Client: The target is a DUF6451 domain-containing protein from Schistosoma: MENVEKFTYLGSIIDEQGGSDADVKARIGKARTAFLQLKNIWNSKQLSTNIKVRIFNTNVKAVLLYGAETWRTTTTTIKKVQVFINSCLRKILNIHWPDTISNSLLWERTNQLPAEEEIRKR

My starting antibody Fv, numbered sequentially along each chain, is: VH: EVQLVQSGAEVKKPGESLKISCKGSGYTSTDYWIAWVRQMPGKGLEWMGMIYLYDSRTRYSPSFQGQVTISADKSITTAYLQWSSLKASDTAMYYCARENPGRGSPFEYWGQGTLVTVSS VL: DIVMTQTPLSSPVTLGQPASISCRSSQSLLDDDGYNYLSWLQQRPGQPPRLLIYKVSSRYSGVPDRFSGSGAGTDFTLKISRVEAEDVGVYYCMQALQLPITFGGGTKVEIK

Here is the predicted structure of the unmutated complex.
């Protein structure tokens, strides 16, 4: 039986297209769950952005990027990871549509590297 | 009401040091970037750099890196711009501005400006 | 660095008539989120700059509706539908897509 992709079990399985799309999607799902479990942290008025970002890095980003050294670094893969990270960072900054901040300034304000650089250095 | 109040005008000689200030009022959070913007006489605006008040992280324009020091005292919501050795070419109006991350418009509030005159 | 170029350098205008200011960037100000990170500032004589327009076309609080912004990518326009005496001053475009933050050279609006 081919294990290219199972419905709810998206472990580190490489699909027929040679990409890591299934694994990346699974990692985003796990990271999203971790982010939501820390809702009280993100909503805290006592914690600075800097502290919230440290908690994000250790409890959400680490889950997201687990095994990233085995990913194919396609434009599509990097964009999906980057979009998720940016969404979390905007929520930490309490930025919601119609309000916006550019990606570059978002990263400067949150002391983040672009996802491509973080994946590459693993 | 959010206000940025800058220190008063300065008249200096080349080689002297100077530290000018930008104090925020109407808010207590240190979770903001304060930028410094230079306007030379009769010229346009130049972004010099910015500082995050909470942890004093700085970012400098390449044109000003090593030329000035940007610092902050978060206990009084104040940012500083300083020169160790002024030059006549430092004669300008200096503005501070507070970034607003939520509107894509980084400079929502501006100080009144500090005129620095450096002449022999 | 993103270079911002404004035209005209000076715009003498009859009271009540429109004015139009152009701003061009050396690279696209469009980010992956679908927004263009361009703002317009007004500096009246003897005053600090003030924010007029952010995100190309969003008017800042307290800015009269005779001010409007448009454009995308590398080409942007600020329009004043009916110039009033209080609109005299220098107008700057500004990009906030990336560091360093850069400004246009300014356009002086004056009454003729």
């Amino acid at each position: 039986m081919e294990n290219v992709e199972k419905f709810t079990y998206l472990g580190s399985i490489i699909d027929e297209q040679g990409g890591s799309d299934a694994d990346v999607k699974a990692r985003i799902g796990k990271a999203r769950t971790a982010f939501l479990q820390l809702k009280n942290i993100w909503n805290s008025k006592q914690l600075s952005t800097n502290i919230k970002v440290r908690i994000f890095n250790t409890n959400v980003k680490a889950v997201l990027l687990y095994g990233a050294e085995t990913w194919r670094t396609t434009t599509t893969t990097i964009k999906k990871v980057q979009v998720f990270i940016n969404s979390c960072l905007r929520k930490i900054l309490n930025i919601h549509w119609p309000d916006t901040i550019s990606n570059s300034l978002l990263w400067e304000r949150t002391n983040q590297l672009p996802a491509e650089e973080e994946i590459r250095k693993r | 009401e959010v206000q940025l109040v800058q220190s008063g005008a300065e008249v200096k000689k080349p080689g002297e040091s100077l530290k000018i200030s930008c104090k925020g009022s109407g808010y207590t959070s240190t979770d903001y970037w304060i930028a410094w913007v230079r306007q030379m006489p009769g010229k346009g605006l130049e972004w010099m750099g910015m500082i995050y008040l909470y942890d004093s992280r700085t970012r400098y324009s390449p044109s000003f890196q090593g030329q000035v020091t940007i610092s902050a005292d978060k206990s009084i919501t104040t940012a500083y711009l300083q020169w160790s050795s002024l030059k006549a070419s430092d004669t300008a109006m200096y503005y501070c501005a507070r970034e607003n991350p939520g509107r894509g418009s980084p400079f929502e509030y501006w100080g009144q400006g500090t005129l620095v005159t450096v002449s022999s | 660095d993103i270079v911002m170029t404004q035209t005209p350098l000076s715009s003498p205008v009859t009271l009540g008539q429109p004015a139009s200011i152009s701003c061009r960037s050396s690279q696209s100000l469009l980010d992956d989120d679908g927004y263009n990170y361009l703002s317009w500032l007004q500096q009246r004589p003897g005053q600090p700059p003030r924010l007029l327009i952010y995100k190309v076309s969003s008017r800042y609080s307290g800015v009269p509706d005779r001010f409007s912004g448009s454009g995308a990518g590398t080409d942007f326009t600020l329009k004043i539908s009916r110039v009033e005496a209080e609109d005299v001053g220098v107008y700057y475009c500004m990009q906030a897509l990336q560091l360093p933050i850069t400004f246009g050279g300014g356009t002086k609006v004056e009454i003729k």

Consultant: All structures and binding changes here are computed predictions, not measurements.

Client: Describe how the variant with VH P101S and VL D31L/Y35S/L99Y binds compared with the start.

Consultant: It is predicted to bind more weakly, so the start remains our reference, the best design so far. Neither has a reliable placement on the target, so contacts cannot explain the loss.

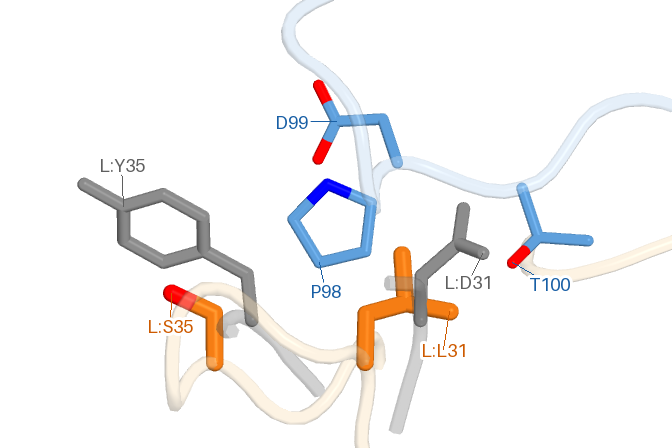
VL D31L/Y35S near target P98, D99 and T100, with the old binder overlaid on the new pose, old side chains gray, new ones orange and target residues blue. Dashes in these pictures mark polar contacts in a single prediction; the text counts only contacts that most of the models share.

Client: Would VH G102P/G104E hurt how the binder sticks?

Consultant: Yes, it's predicted to hurt. The pose is still uncertain, though replacing two glycines may restrict the shapes CDR-H3 can adopt.

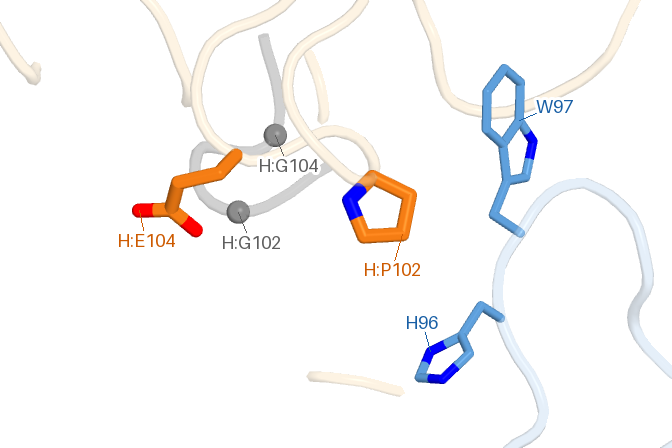
VH G102P/G104E near target H96 and W97, with the old binder overlaid on the new pose.

Client: Does VL A96D make it a weaker binder?

Consultant: Yes, a weaker one in the prediction. The edit adds a negative charge to CDR-L3, but without a dependable pose I cannot say what that charge meets.

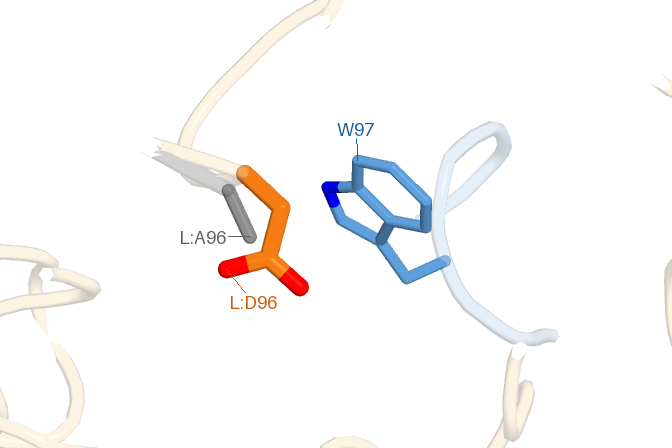
VL A96D near target W97, with the old binder overlaid on the new pose.

Client: Would VH R59Y tighten or loosen the grip?

Consultant: Loosen it, the model predicts. CDR-H2 trades a flexible, positive side chain for an aromatic ring, and no trustworthy contacts emerge to explain the result.

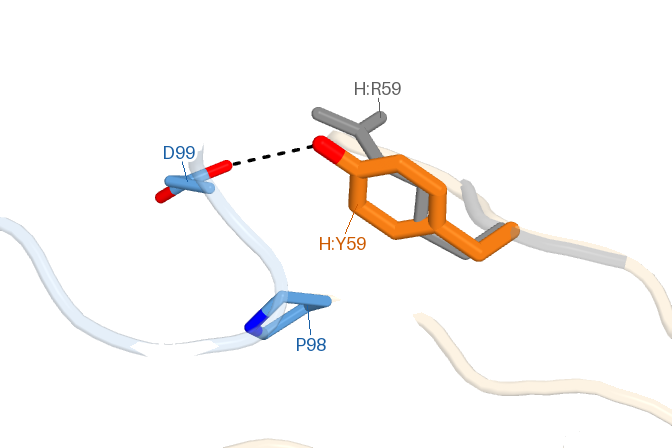
VH R59Y near target P98 and D99, with the old binder overlaid on the new pose.

Client: How does VH Y32Q with VL Y37S compare with the reference?

Consultant: It is expected to bind more weakly. CDR-H1 and CDR-L1 each lose a ring that could offer packing surface, but the placement is unresolved and neither edit can be singled out.

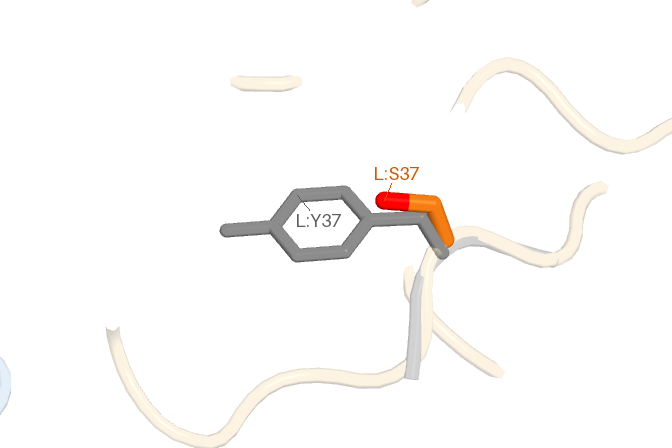
VL Y37S, with the old binder overlaid on the new pose and no target residue close enough to draw.

Client: Would VH R59N hurt binding?

Consultant: Yes, it's predicted to. Both tyrosine and asparagine fall short here, which suggests that arginine's charge or reach matters, although the pose is too uncertain to identify a partner.

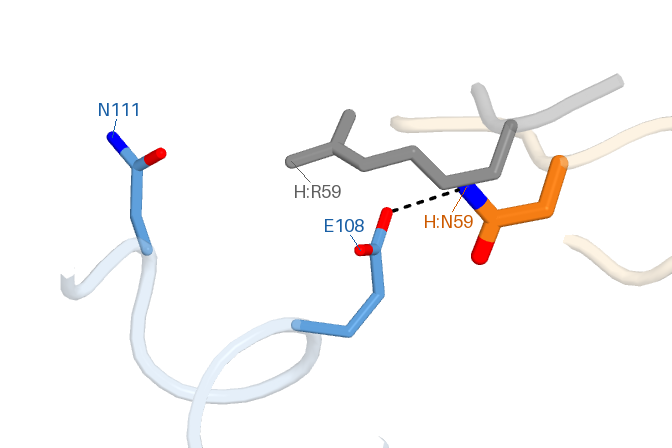
VH R59N near target E108 and N111.

Client: I was wondering whether VH R57N makes it a weaker binder.

Consultant: Yes, weaker as modelled, so the start is still the reference. This removes another positive charge from CDR-H2, again with no reliable contacts to interpret.

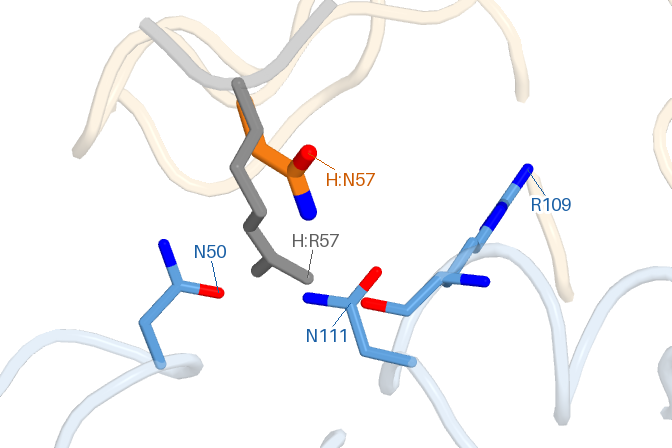
VH R57N near target N50, R109 and N111, with the old binder overlaid on the new pose.

Client: Would VH W33Y/Y54D/P101L with VL Y35R tighten or loosen the grip?

Consultant: Tighten it greatly, by prediction, and this becomes the reference. There is now a credible pose. VH Y33 rests against target E108 and hydrogen-bonds to its backbone. VH L101 packs against target R109 and bonds to it through its own backbone. VH D54 only grazes target S48 and N50, while VL R35 lies against target T100.

Replacing proline may let CDR-H3 settle around target R109, and tyrosine may fit where tryptophan is too bulky. The four edits arrive together, however, so none gets the credit alone.

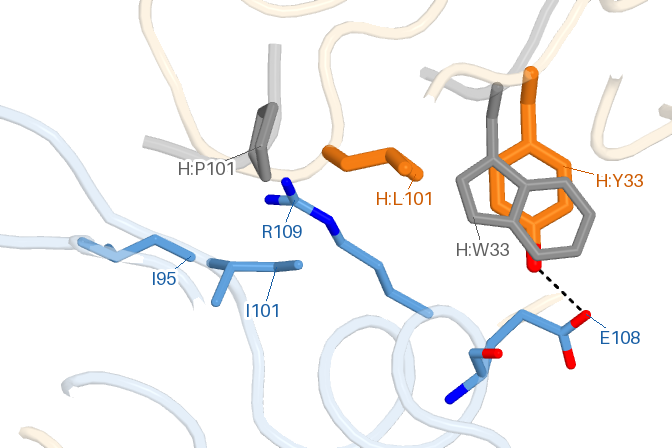
VH W33Y/P101L with target I95, I101, E108 and R109.

Client: Describe how VL A96D binds when made on this reference.

Consultant: It is predicted to bind more tightly, and the edit is kept. VL A96 has a backbone hydrogen bond to target S102, whereas the aspartate only brushes target S102 and L105. Elsewhere, VL D33 and Y37 gain hydrogen bonds to target T100, so the benefit may come indirectly, from CDR-L1 shifting. The same edit loses on the starting design, so its value apparently depends on the surrounding interface.

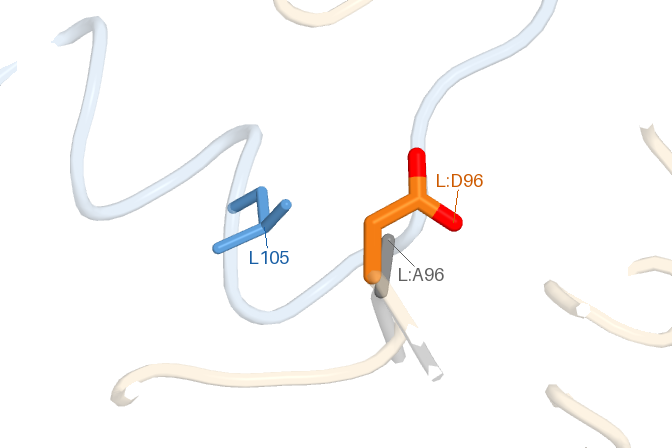
VL A96D beside target L105.

Client: Would VL D31T/D32N hurt how it sticks?

Consultant: Yes, it's predicted to hurt, so both aspartates stay. VL D31 packs against target S102 and N103 and hydrogen-bonds to the latter's backbone, while threonine holds no lasting contact. VL position 32 skims target N103 either way. Losing the hold at VL position 31 is the likelier cause, and new packing of VH M50 against target E108 does not make up for it.

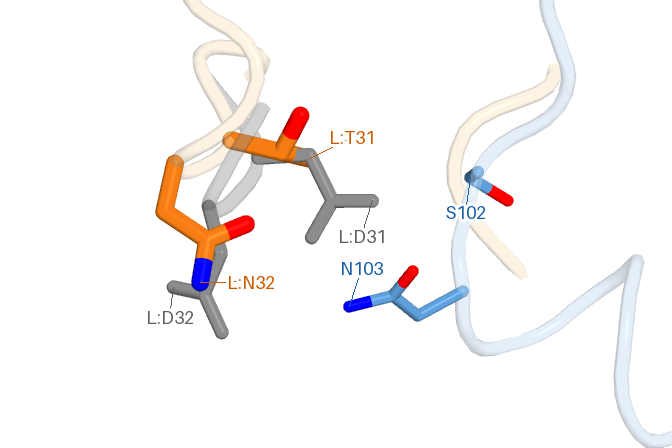
VL D31T/D32N with target S102 and N103.

Client: Does VH Y33F/N100A/G102Q with VL R35Y make it a weaker binder?

Consultant: Yes, far weaker in the prediction, and the reference stands. In that reference, VH Y33 now leans on target R109, VH N100 grazes the same residue, and VL R35 meets target T100. VH G102 sits just within reach of target I95, D99, T100, I101 and R109. The variant has no reliable pose at all. Glutamine may crowd the space that glycine fits, but this step does not isolate it.

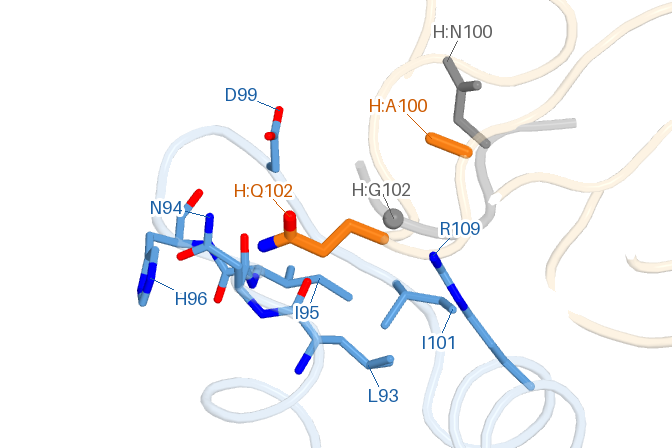
VH N100A/G102Q overlaid on the earlier design's pose, with target L93, N94, I95, H96, D99, I101 and R109.

Client: Would VH M50W with VL R35Y tighten or loosen the grip?

Consultant: Tighten it, according to the model, and both edits join the reference. VH M50 has no consistent contact, whereas tryptophan reaches target L105, a good hydrophobic partner for its broad ring. The restored VL Y35 keeps the packing against target T100 and adds a hydrogen bond to target W97. VL K55 also takes over from VL D33 in bonding to target T100.

Either edit could drive the gain. Since VL R35Y appears here too, the previous step's loss more plausibly comes from its VH edits.

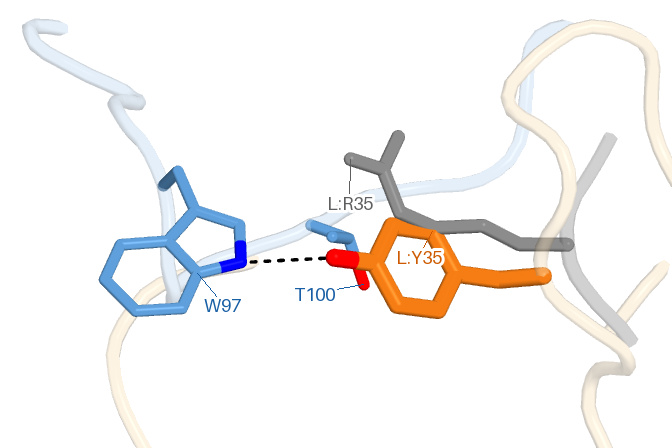
VL R35Y with target W97 and T100.

Client: How does VH Y33W/R57Q with VL D32Q/Y37F compare with the reference?

Consultant: It is predicted to bind more weakly and is set aside. VL F37 still covers target T100, I101 and S102, but lacks the hydroxyl and loses tyrosine's bonds to the backbone of the latter two. VL Q32 loses the aspartate's hydrogen bond to target N103. VH Q57 gives up packing against target N111 for glancing contact with target E108 and R109, while either ring at VH position 33 rests on target R109.

Elsewhere, VH Y52 gains a bond to target R109 and VL D33 a salt bridge to target R90. VL K55 switches from target T100 to the backbone of target P98, and VH R59 stops packing against target E108. The new contacts seem to be worth less than those lost.

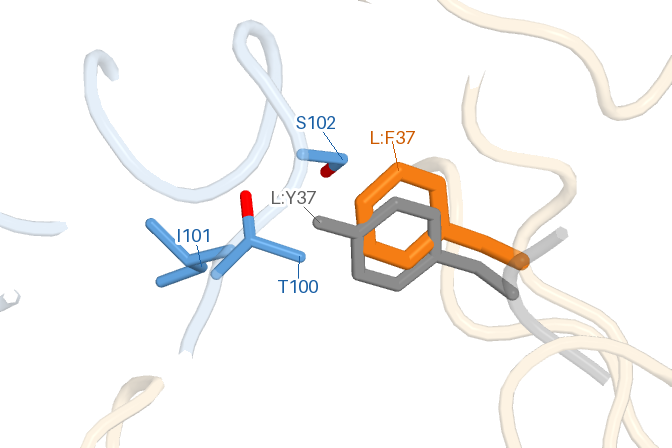
VL Y37F with target T100, I101 and S102.

Client: Would VH R57Y/R103F/G104Y with VL Q98L hurt binding?

Consultant: Yes, it's predicted to hurt badly. In the reference, VH R57 lies against target N111, VH R103 bonds to the backbone of target L93, and the backbone of VH G104 bonds to target D99. VL Q98 only brushes target S104. The variant cannot be placed with confidence. Three aromatic rings may be a poor match for these largely polar contacts, though their separate effects are unknown.

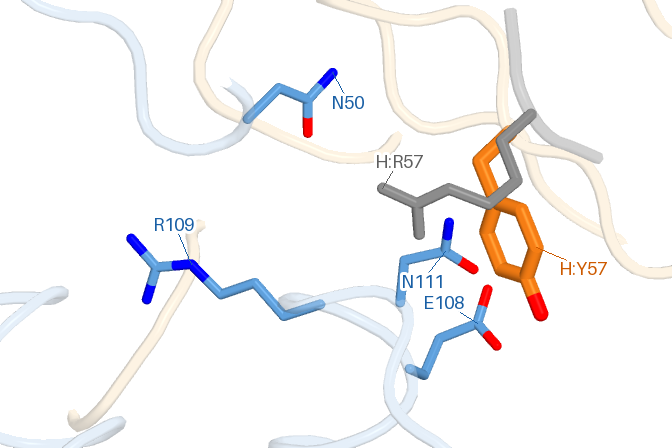
VH R57Y overlaid on the earlier design's pose, with target N50, E108, R109 and N111.

Client: Which design comes out best overall?

Consultant: The one carrying VH W33Y/M50W/Y54D/P101L and VL A96D, with VL position 35 back at its original tyrosine. It is predicted to bind far better than the start, with moderate confidence in the interface. Its sequence is: VH: EVQLVQSGAEVKKPGESLKISCKGSGYTSTDYYIAWVRQMPGKGLEWMGWIYLDDSRTRYSPSFQGQVTISADKSITTAYLQWSSLKASDTAMYYCARENLGRGSPFEYWGQGTLVTVSS VL: DIVMTQTPLSSPVTLGQPASISCRSSQSLLDDDGYNYLSWLQQRPGQPPRLLIYKVSSRYSGVPDRFSGSGAGTDFTLKISRVEAEDVGVYYCMQDLQLPITFGGGTKVEIK

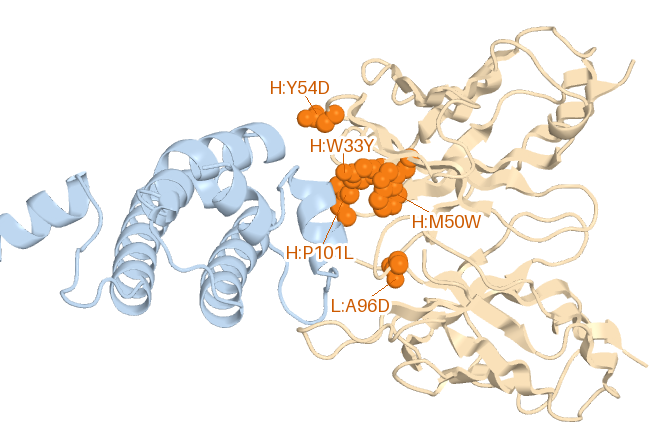
The whole final complex, with the target pale blue, the binder pale orange and side chains that differ from the start as orange spheres.

Client: What does this target want from a binder?

Consultant: The predictions favor packing against the target helix bearing L105, E108 and R109, with complementary charges alongside. That means large hydrophobic side chains, VH W50 and VL L99, on target L105, and an aromatic VH Y33 and aliphatic VH L101 on target R109. Basic VH R59 forms a salt bridge with target E108, as acidic VH D31 does with target R109, while the long VH R57 reaches target N111.

Along the target stretch from W97 to N103, they favor hydrogen bonding. VL Y35 and Y37 supply both rings and hydroxyls, VL K55 bonds to target T100, and the short, acidic VL D31 and D32 hold target N103. VL D96 helps only in the design that already has a settled pose.

They argue against replacing the CDR-H2 arginines or VH R103, enlarging VH G102 or G104, and removing the hydroxyl of VL Y37. Only the CDR-H2 warning rests on single edits; the others are inferred from combinations.